# Minibinder design against a cyanobacterial restriction endonuclease domain

The target was a restriction endonuclease domain-containing protein from Cyanobacteriota, possibly a single domain of it.

Target sequence: MPRTPDYIGVSLLIEGGHKEQVRFSTIQEFQKWYQGVLVPNSDGKEFINVPIKTAQGEYMVVRPATILGIRVEPVFLSSVDRSFVEE

Starting binder, 94 residues: SYHSLRIIFYDGKPHLLITPKKKNALKFLKEFLKEVKDQDEVLEALKDRDYIRKVLEQFVESGLIDEEDAEEYLDEEMDENIEEIEELIKELKN

Co-folded model of the target and the binder:
């Protein structure tokens, strides 16, 4: 049975050494944002929205040209007894 | 499906580094390596093929990458990624 992460943690490395931490509720929301928002606007003249809490509609704005890259991890909130016991 | 995808370790856990513009990939990697406490420890973990295979399997199982991305990394990109990291670590120590 696949293990679905509780959220996707994304760290944006911005030019000048600035880092911003954001979360996506699901992998599908992250991939939709990456392919639909980040990649097409990578020339960077306009600010784009980066969702920080999509359930509440919160966003931060960033110029894509200032993003050097992103560091992505799947996050599982329960770390106690992380043994993979088959059910 | 991602541009300039790399496996890396941050705070003892595996992460993906993704660079939407290929021209920024080495710069991003260099900036990341400046923040790593133990660059040699990260490099040694990246060289452990059995461990990297397990990491990639977990990322595929979660849906973060697909099987094609994982196989391409193991077969074609892993050794180049290690070489680039080795070169950057040497540059940063000098």
């Amino acid at each position: 049975m696949p293990r679905t992460p509780d959220y996707i943690g994304v760290s944006l490395l911005i030019e000048g050494g600035h880092k911003e931490q954001v979360r996506f509720s699901t992998i599908q929301e992250f991939q939709k944002w990456y392919q639909g928002v980040l990649v097409p606007n990578s020339d960077g003249k306009e600010f784009i929205n980066v969702p920080i809490k999509t359930a509440q509609g919160e966003y931060m704005v960033v110029r894509p040209a200032t993003i050097l890259g992103i560091r992505v991890e799947p996050v599982f909130l329960s770390s106690v007894d992380r043994s993979f016991v088959e059910e | 499906s991602y541009h300039s995808l790399r496996i890396i370790f941050y705070d003892g856990k595996p992460h993906l580094l993704i660079t939407p513009k290929k021209k920024n990939a080495l710069k991003f990697l260099k900036e990341f390596l400046k923040e790593v406490k133990d660059q040699d420890e990260v490099l040694e973990a990246l060289k452990d093929r059995d461990y990297i295979r397990k990491v990639l399997e977990q990322f595929v199982e979660s849906g973060l990458i697909d099987e094609e991305d994982a196989e391409e990394y193991l077969d074609e990109e892993m050794d180049e990624n290690i070489e680039e990291i080795e070169e950057l670590i040497k540059e940063l120590k000098n």

The site comprised a target strand (Leu68 to Pro74), a helical face (Ile27 to Leu38) and nearby residues including Leu13 and Lys19. The binder's second strand paired with the target strand, flanked by its first and third helices. All structures and effects were calculated, with none measured experimentally.

Mutations refer to the binder. Each design was built on and compared with the current lead, initially the starting binder.

1. Leu16→Ile, Ile18→Met and Glu31→Asp greatly reduced predicted binding, leaving no reliable complex. Strand residues 16 and 18 had made backbone hydrogen bonds with target Val72 and Ile70, while Glu31 in the first helix touched target Leu13. Altered side chains may have disturbed the strand pairing.

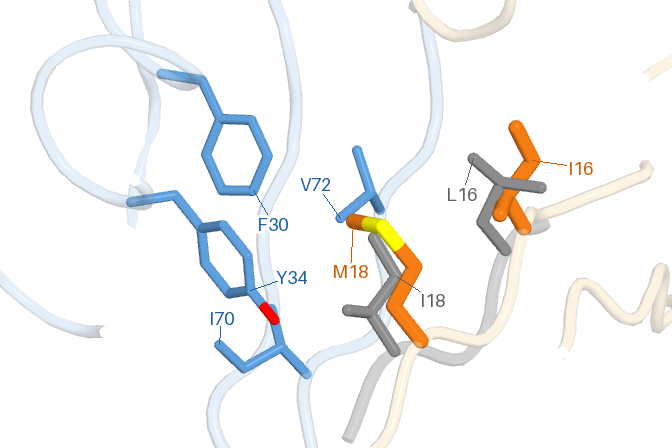
Ile18→Met and Leu16→Ile near target Phe30, Tyr34, Ile70 and Val72, with old side chains gray, new ones orange and target residues blue. Throughout, dashed lines are the polar contacts of just the one model drawn; only those that persist from model to model count as bonds in the text.

2. His3→Phe, His15→Gly and Gln58→Trp were strongly disfavored by the calculation, and the binder's placement became uncertain. The strand histidines had hydrogen-bonded to target Tyr34 and Arg71, respectively, whereas Gln58 in the third helix only grazed target Phe84. Flexible glycine may have loosened the pairing strand.

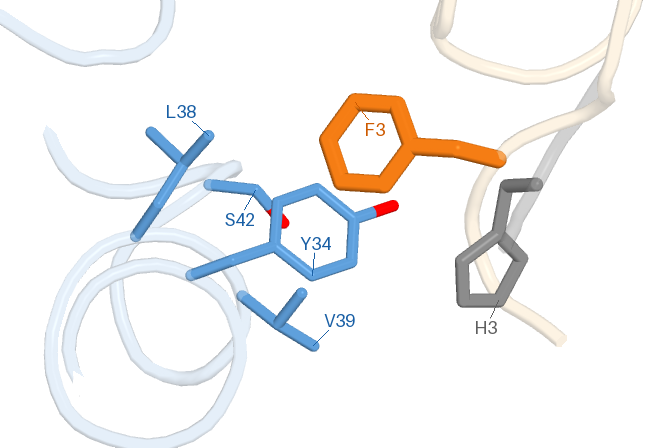
His3→Phe near target Tyr34, Leu38, Val39 and Ser42.

3. Pro20→Ala alone sharply reduced predicted binding, and no dependable arrangement emerged. The proline had rested against target Leu38 from the second strand. Its ring restricts the backbone, so it probably shaped this segment as well as supplying a contact.

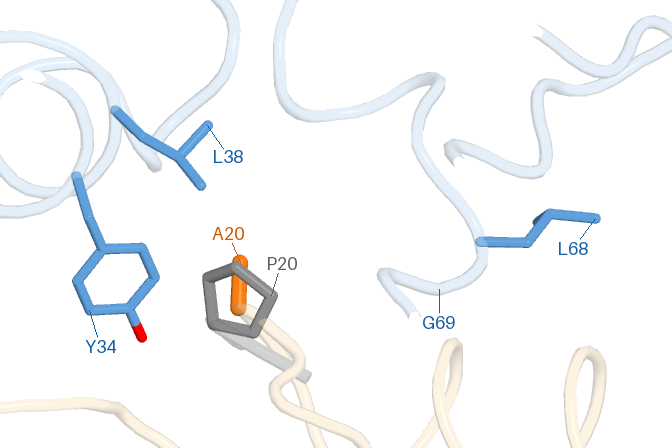
Pro20→Ala near target Tyr34, Leu38, Leu68 and Gly69.

4. With Lys21→His, Asn24→Trp and Ser62→Trp, predicted binding was greatly reduced. Loop residues 21 and 24 kept their partners, target Ser42 and Leu68, and gained neighbors. In the third helix, Trp62 reached target Pro5, Pro74 and Phe76, where serine had made little contact. However, binder Ile18 lost target Ile70 and binder Phe59 lost target Pro74, suggesting that the added bulk shifted the interface.

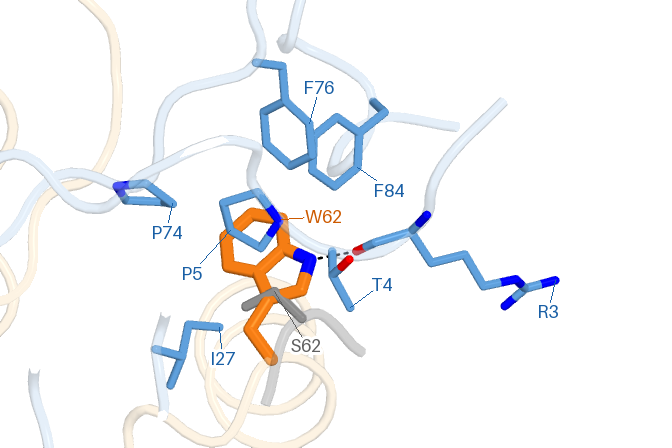
Ser62→Trp near target Arg3, Pro5, Ile27, Pro74 and Phe76.

5. The calculation strongly disfavored His3→Phe, Phe28→His and Leu64→Asn, finding no trustworthy complex. Phe28 in the first helix had covered target Leu13 and Leu68 to Ile70, and loop residue Leu64 had met target Phe30, Val72 and Pro74. Polar replacements probably suited these nonpolar patches poorly, and Phe3 could not reproduce histidine's side-chain hydrogen bonding.

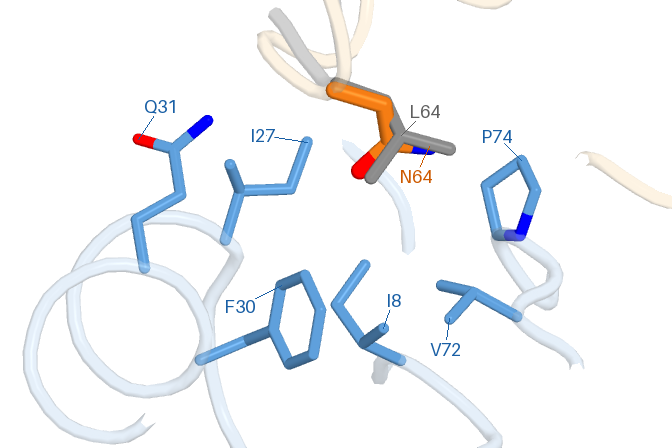
Leu64→Asn, overlaid on the earlier pose, near target Phe30, Val72 and Pro74.

6. Ile8→Leu, Phe28→Val and Glu61→Lys improved predicted binding, and this design became the current lead. Position 8 in the first strand remained without a steady partner, and position 61 in the third helix still touched target Pro2. Val28 kept target Leu13, Leu68 and Gly69 but gave up Ile70. Binder Ile18 traded target Ile70 for Phe30, Phe32 gained target Ser11, and His3 lost its hydrogen bonds. The smaller valine may have let the surfaces settle, though its contribution was not isolated.

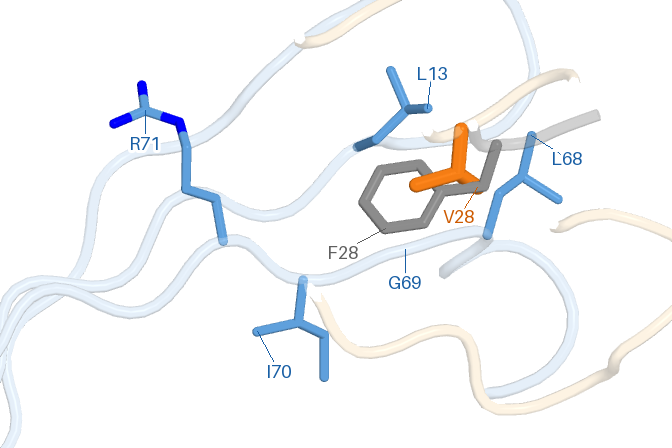
Phe28→Val near target Leu13, Leu68, Gly69, Ile70 and Arg71.

7. After Tyr10→Ile, His15→Ile and Thr19→Arg, predicted binding fell steeply and the docking was unreliable. Strand residues Tyr10 and His15 had both contacted target Arg71, and Thr19 had brushed target Leu68. Isoleucine could not supply the histidine's hydrogen bond, one possible cause.

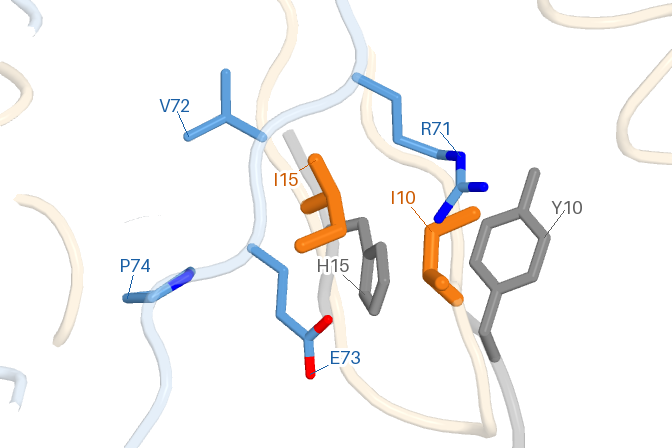
His15→Ile and Tyr10→Ile, overlaid on the earlier pose, near target Arg71 to Pro74.

8. Lys27→Arg, Val28→Glu and Glu35→Pro, all in the first helix, were heavily disfavored by the calculation, with no clear binding mode. Lys27 and Val28 had touched target Leu68, and Glu35 had formed salt bridges with target Lys19 and Arg71. Proline removed that charge and may have broken the helix, while Glu28 brought charge to a nonpolar patch.

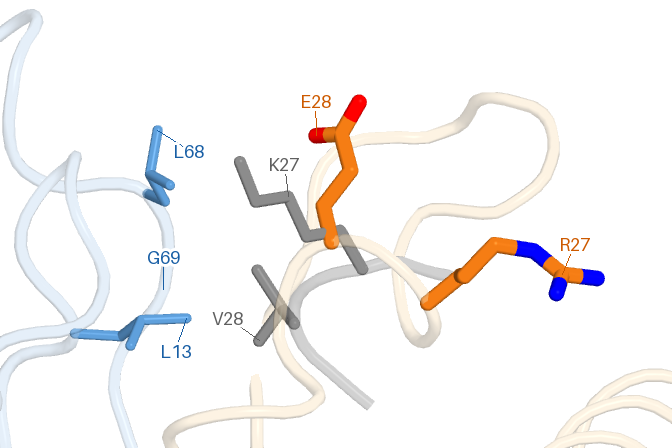
Val28→Glu and Lys27→Arg, overlaid on the earlier pose, near target Leu13, Leu68 and Gly69.

9. Phe32→Leu by itself greatly reduced predicted binding. From the first helix, the ring had spanned target Ser11, Leu13, Lys19, Ile70 and Arg71, but leucine reached only Leu13. Binder Leu17, Lys27 and Glu31 also lost contacts. This broad patch apparently needed more than a smaller hydrophobic group could offer.

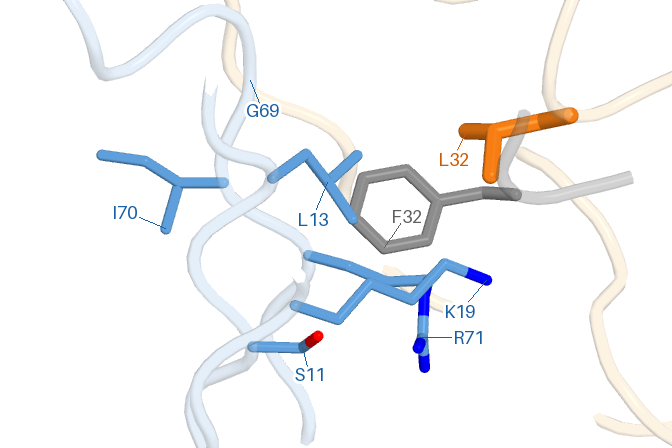
Phe32→Leu near target Ser11, Leu13, Lys19, Ile70 and Arg71.

10. Tyr10→Leu, Lys27→Arg and Phe59→Trp left predicted binding essentially unchanged, and were not kept. Leu10 and Arg27 preserved the contacts with target Arg71 and Leu68. In the third helix, Trp59 only skimmed target Pro74, which phenylalanine had lain against. These positions seemed to allow some variation.

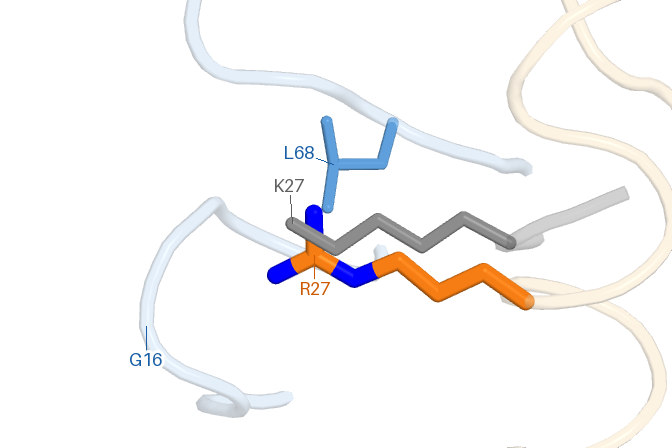
Lys27→Arg near target Gly16 and Leu68.

11. For Leu17→Tyr, Glu35→Ile and Phe59→Glu, predicted binding was much reduced, and the binder found no settled position. Leu17 in the pairing strand had lain against target Arg71. Losing Glu35's salt bridges or putting a charge beside target Pro74 could each have contributed.

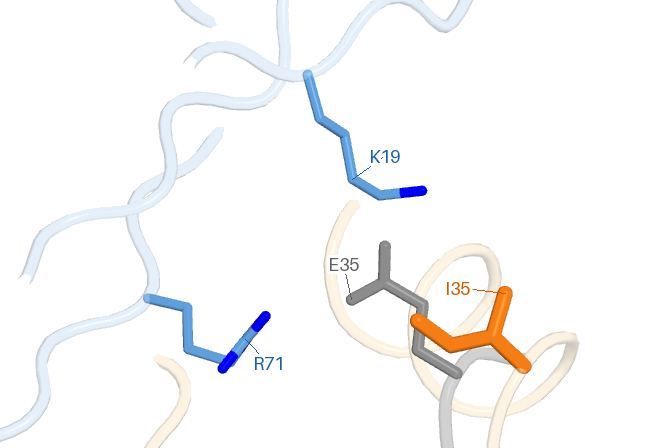
Glu35→Ile, overlaid on the earlier pose, near target Lys19 and Arg71.

12. Ser62→Ile was favored by the calculation and gave the new current lead. Serine had only brushed target Arg3, Pro5 and Ile27, whereas isoleucine nestled against Pro5, Ile27 and Pro74. It probably filled this hydrophobic recess without the bulk of the tryptophan in design 4.

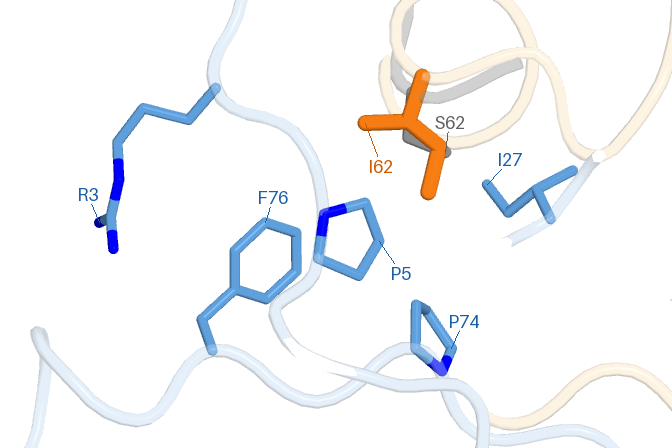
Ser62→Ile near target Arg3, Pro5, Ile27, Pro74 and Phe76.

13. Pro14→Lys, Pro20→Ile and Phe32→Met markedly reduced predicted binding and yielded no credible complex. Both second-strand prolines made only light contacts in the current lead, so their backbone role may have mattered more. The design also lacked Phe32's ring, echoing design 9.

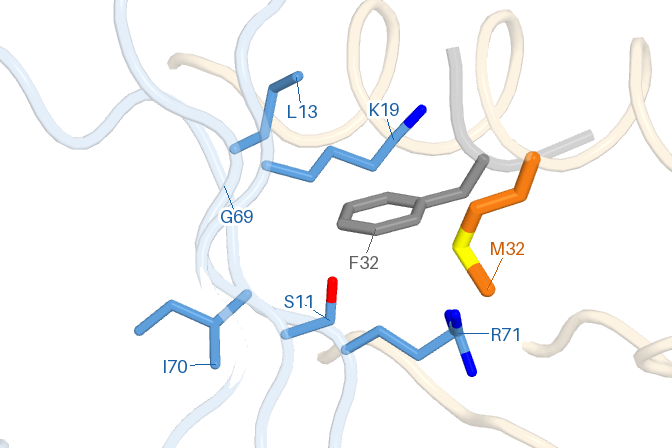
Phe32→Met, overlaid on the earlier pose, near target Leu13, Lys19, Ile70 and Arg71.

14. With His3→Ala, Thr19→Val and Gln58→Glu, predicted binding improved, and all three entered the current lead. Position 3 still grazed target Tyr34, Val19 lost threonine's faint contact with target Leu68, and Glu58 newly met target Phe84. Binder Tyr2 lost its hydrogen bond to target Gln31 but gained Leu38, Val39 and Ser42. Alanine may have made room for this, although no mutation could be credited separately.

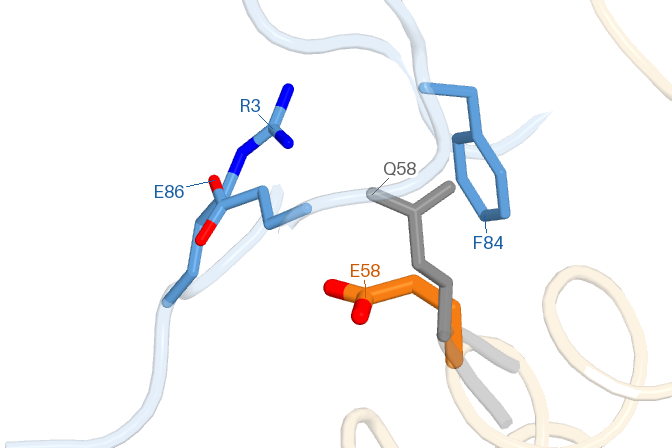
Gln58→Glu near target Arg3, Phe84 and Glu86.

15. Val28→Asn, Phe32→His and Leu64→Tyr were strongly disfavored by the calculation, which could not place the binder reliably. Positions 28 and 32 became more polar opposite target Leu68 and Leu13. Tyrosine may also have crowded the space Leu64 had occupied among target Ile27, Phe30 and Val72.

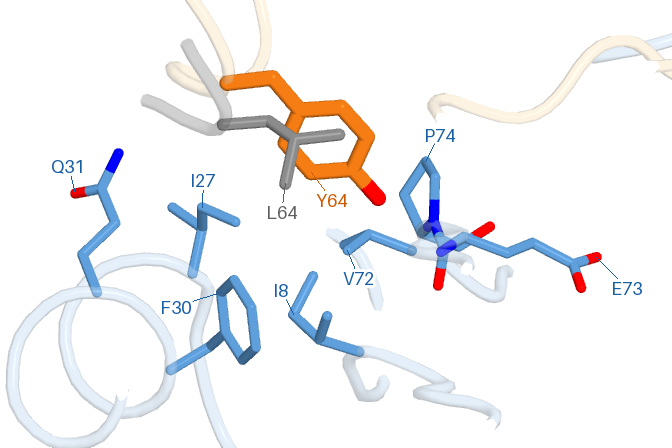
Leu64→Tyr near target Ile27, Phe30, Gln31, Val72 and Pro74.

16. Leu17→Arg, Lys54→Gln and Leu64→Glu brought a large reduction in predicted binding, with the complex unresolved. Lys54 in the third helix had scarcely reached target Glu87. Likelier causes were a positive charge beside target Arg71 and a negative one in Leu64's hydrophobic pocket.

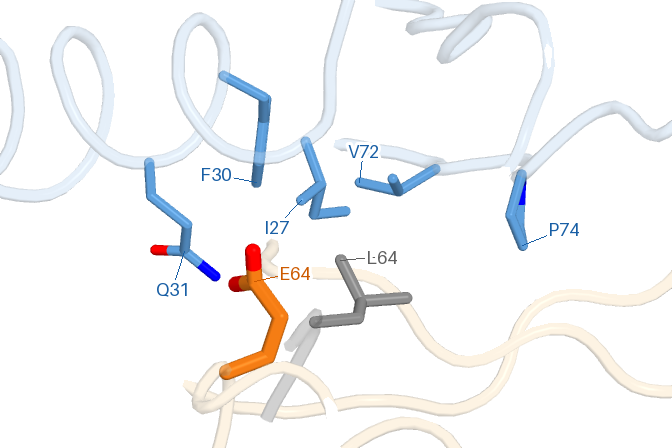
Leu64→Glu, overlaid on the earlier pose, near target Ile27, Phe30, Val72 and Pro74.

17. Pro14→Tyr, His15→Gln and Val28→Tyr reduced predicted binding. Tyr14 lost proline's contact with target Phe84, while Gln15 kept the hydrogen bond to target Arg71. Tyr28 left target Leu68 for Leu13 and Gly69 and also hydrogen-bonded to Arg71. Binder Tyr2 and Leu17 lost contacts, perhaps outweighing those gains.

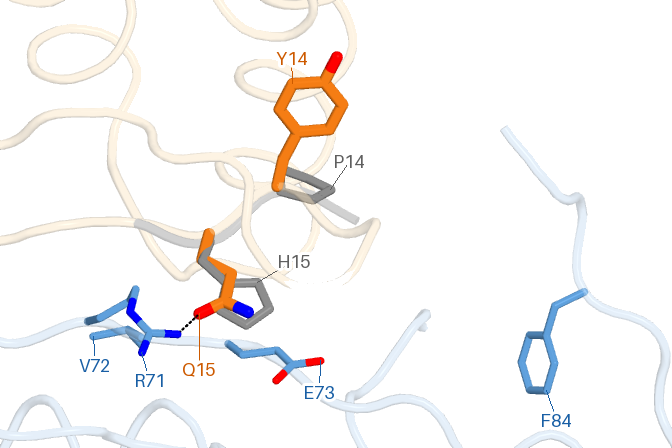
His15→Gln and Pro14→Tyr near target Arg71, Val72, Glu73 and Phe84.

18. His15→Ser made no appreciable difference to predicted binding and was not adopted. Serine retained the hydrogen bond to target Arg71 but lost Glu73, suggesting that the latter contact was dispensable.

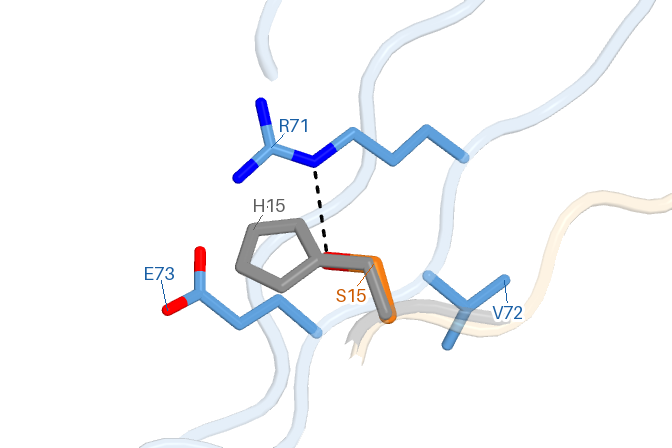
His15→Ser near target Arg71, Val72 and Glu73.

Design 14 was the best overall, with a confidently modelled interface and greatly improved predicted binding over the start. It carried His3→Ala, Ile8→Leu, Thr19→Val, Phe28→Val, Gln58→Glu, Glu61→Lys and Ser62→Ile.

Final sequence: SYASLRILFYDGKPHLLIVPKKKNALKVLKEFLKEVKDQDEVLEALKDRDYIRKVLEEFVKIGLIDEEDAEEYLDEEMDENIEEIEELIKELKN

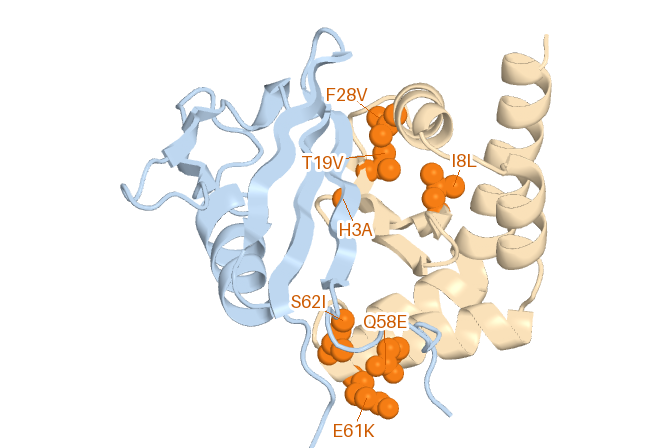
The final complex, with the target pale blue, the binder pale orange and side chains differing from the start as orange spheres.

The predictions favored a binder that paired residues 16 and 18 with target Val72 and Ile70 and retained Pro20. Phe32 covered the patch around target Leu13 and Arg71, and isoleucine suited position 62, beside target Pro5 and Pro74. Less directly, they supported Leu64 against target Phe30 and Val72, a compact hydrophobic residue at 28, an acid at 35 facing target Lys19 and Arg71, and a hydrogen-bonding side chain at 15. The clearest changes to avoid were Pro20→Ala and Phe32→Leu. Designs with polar groups at 28 or 64, or without the charge at 35, were also disfavored, though each carried other mutations.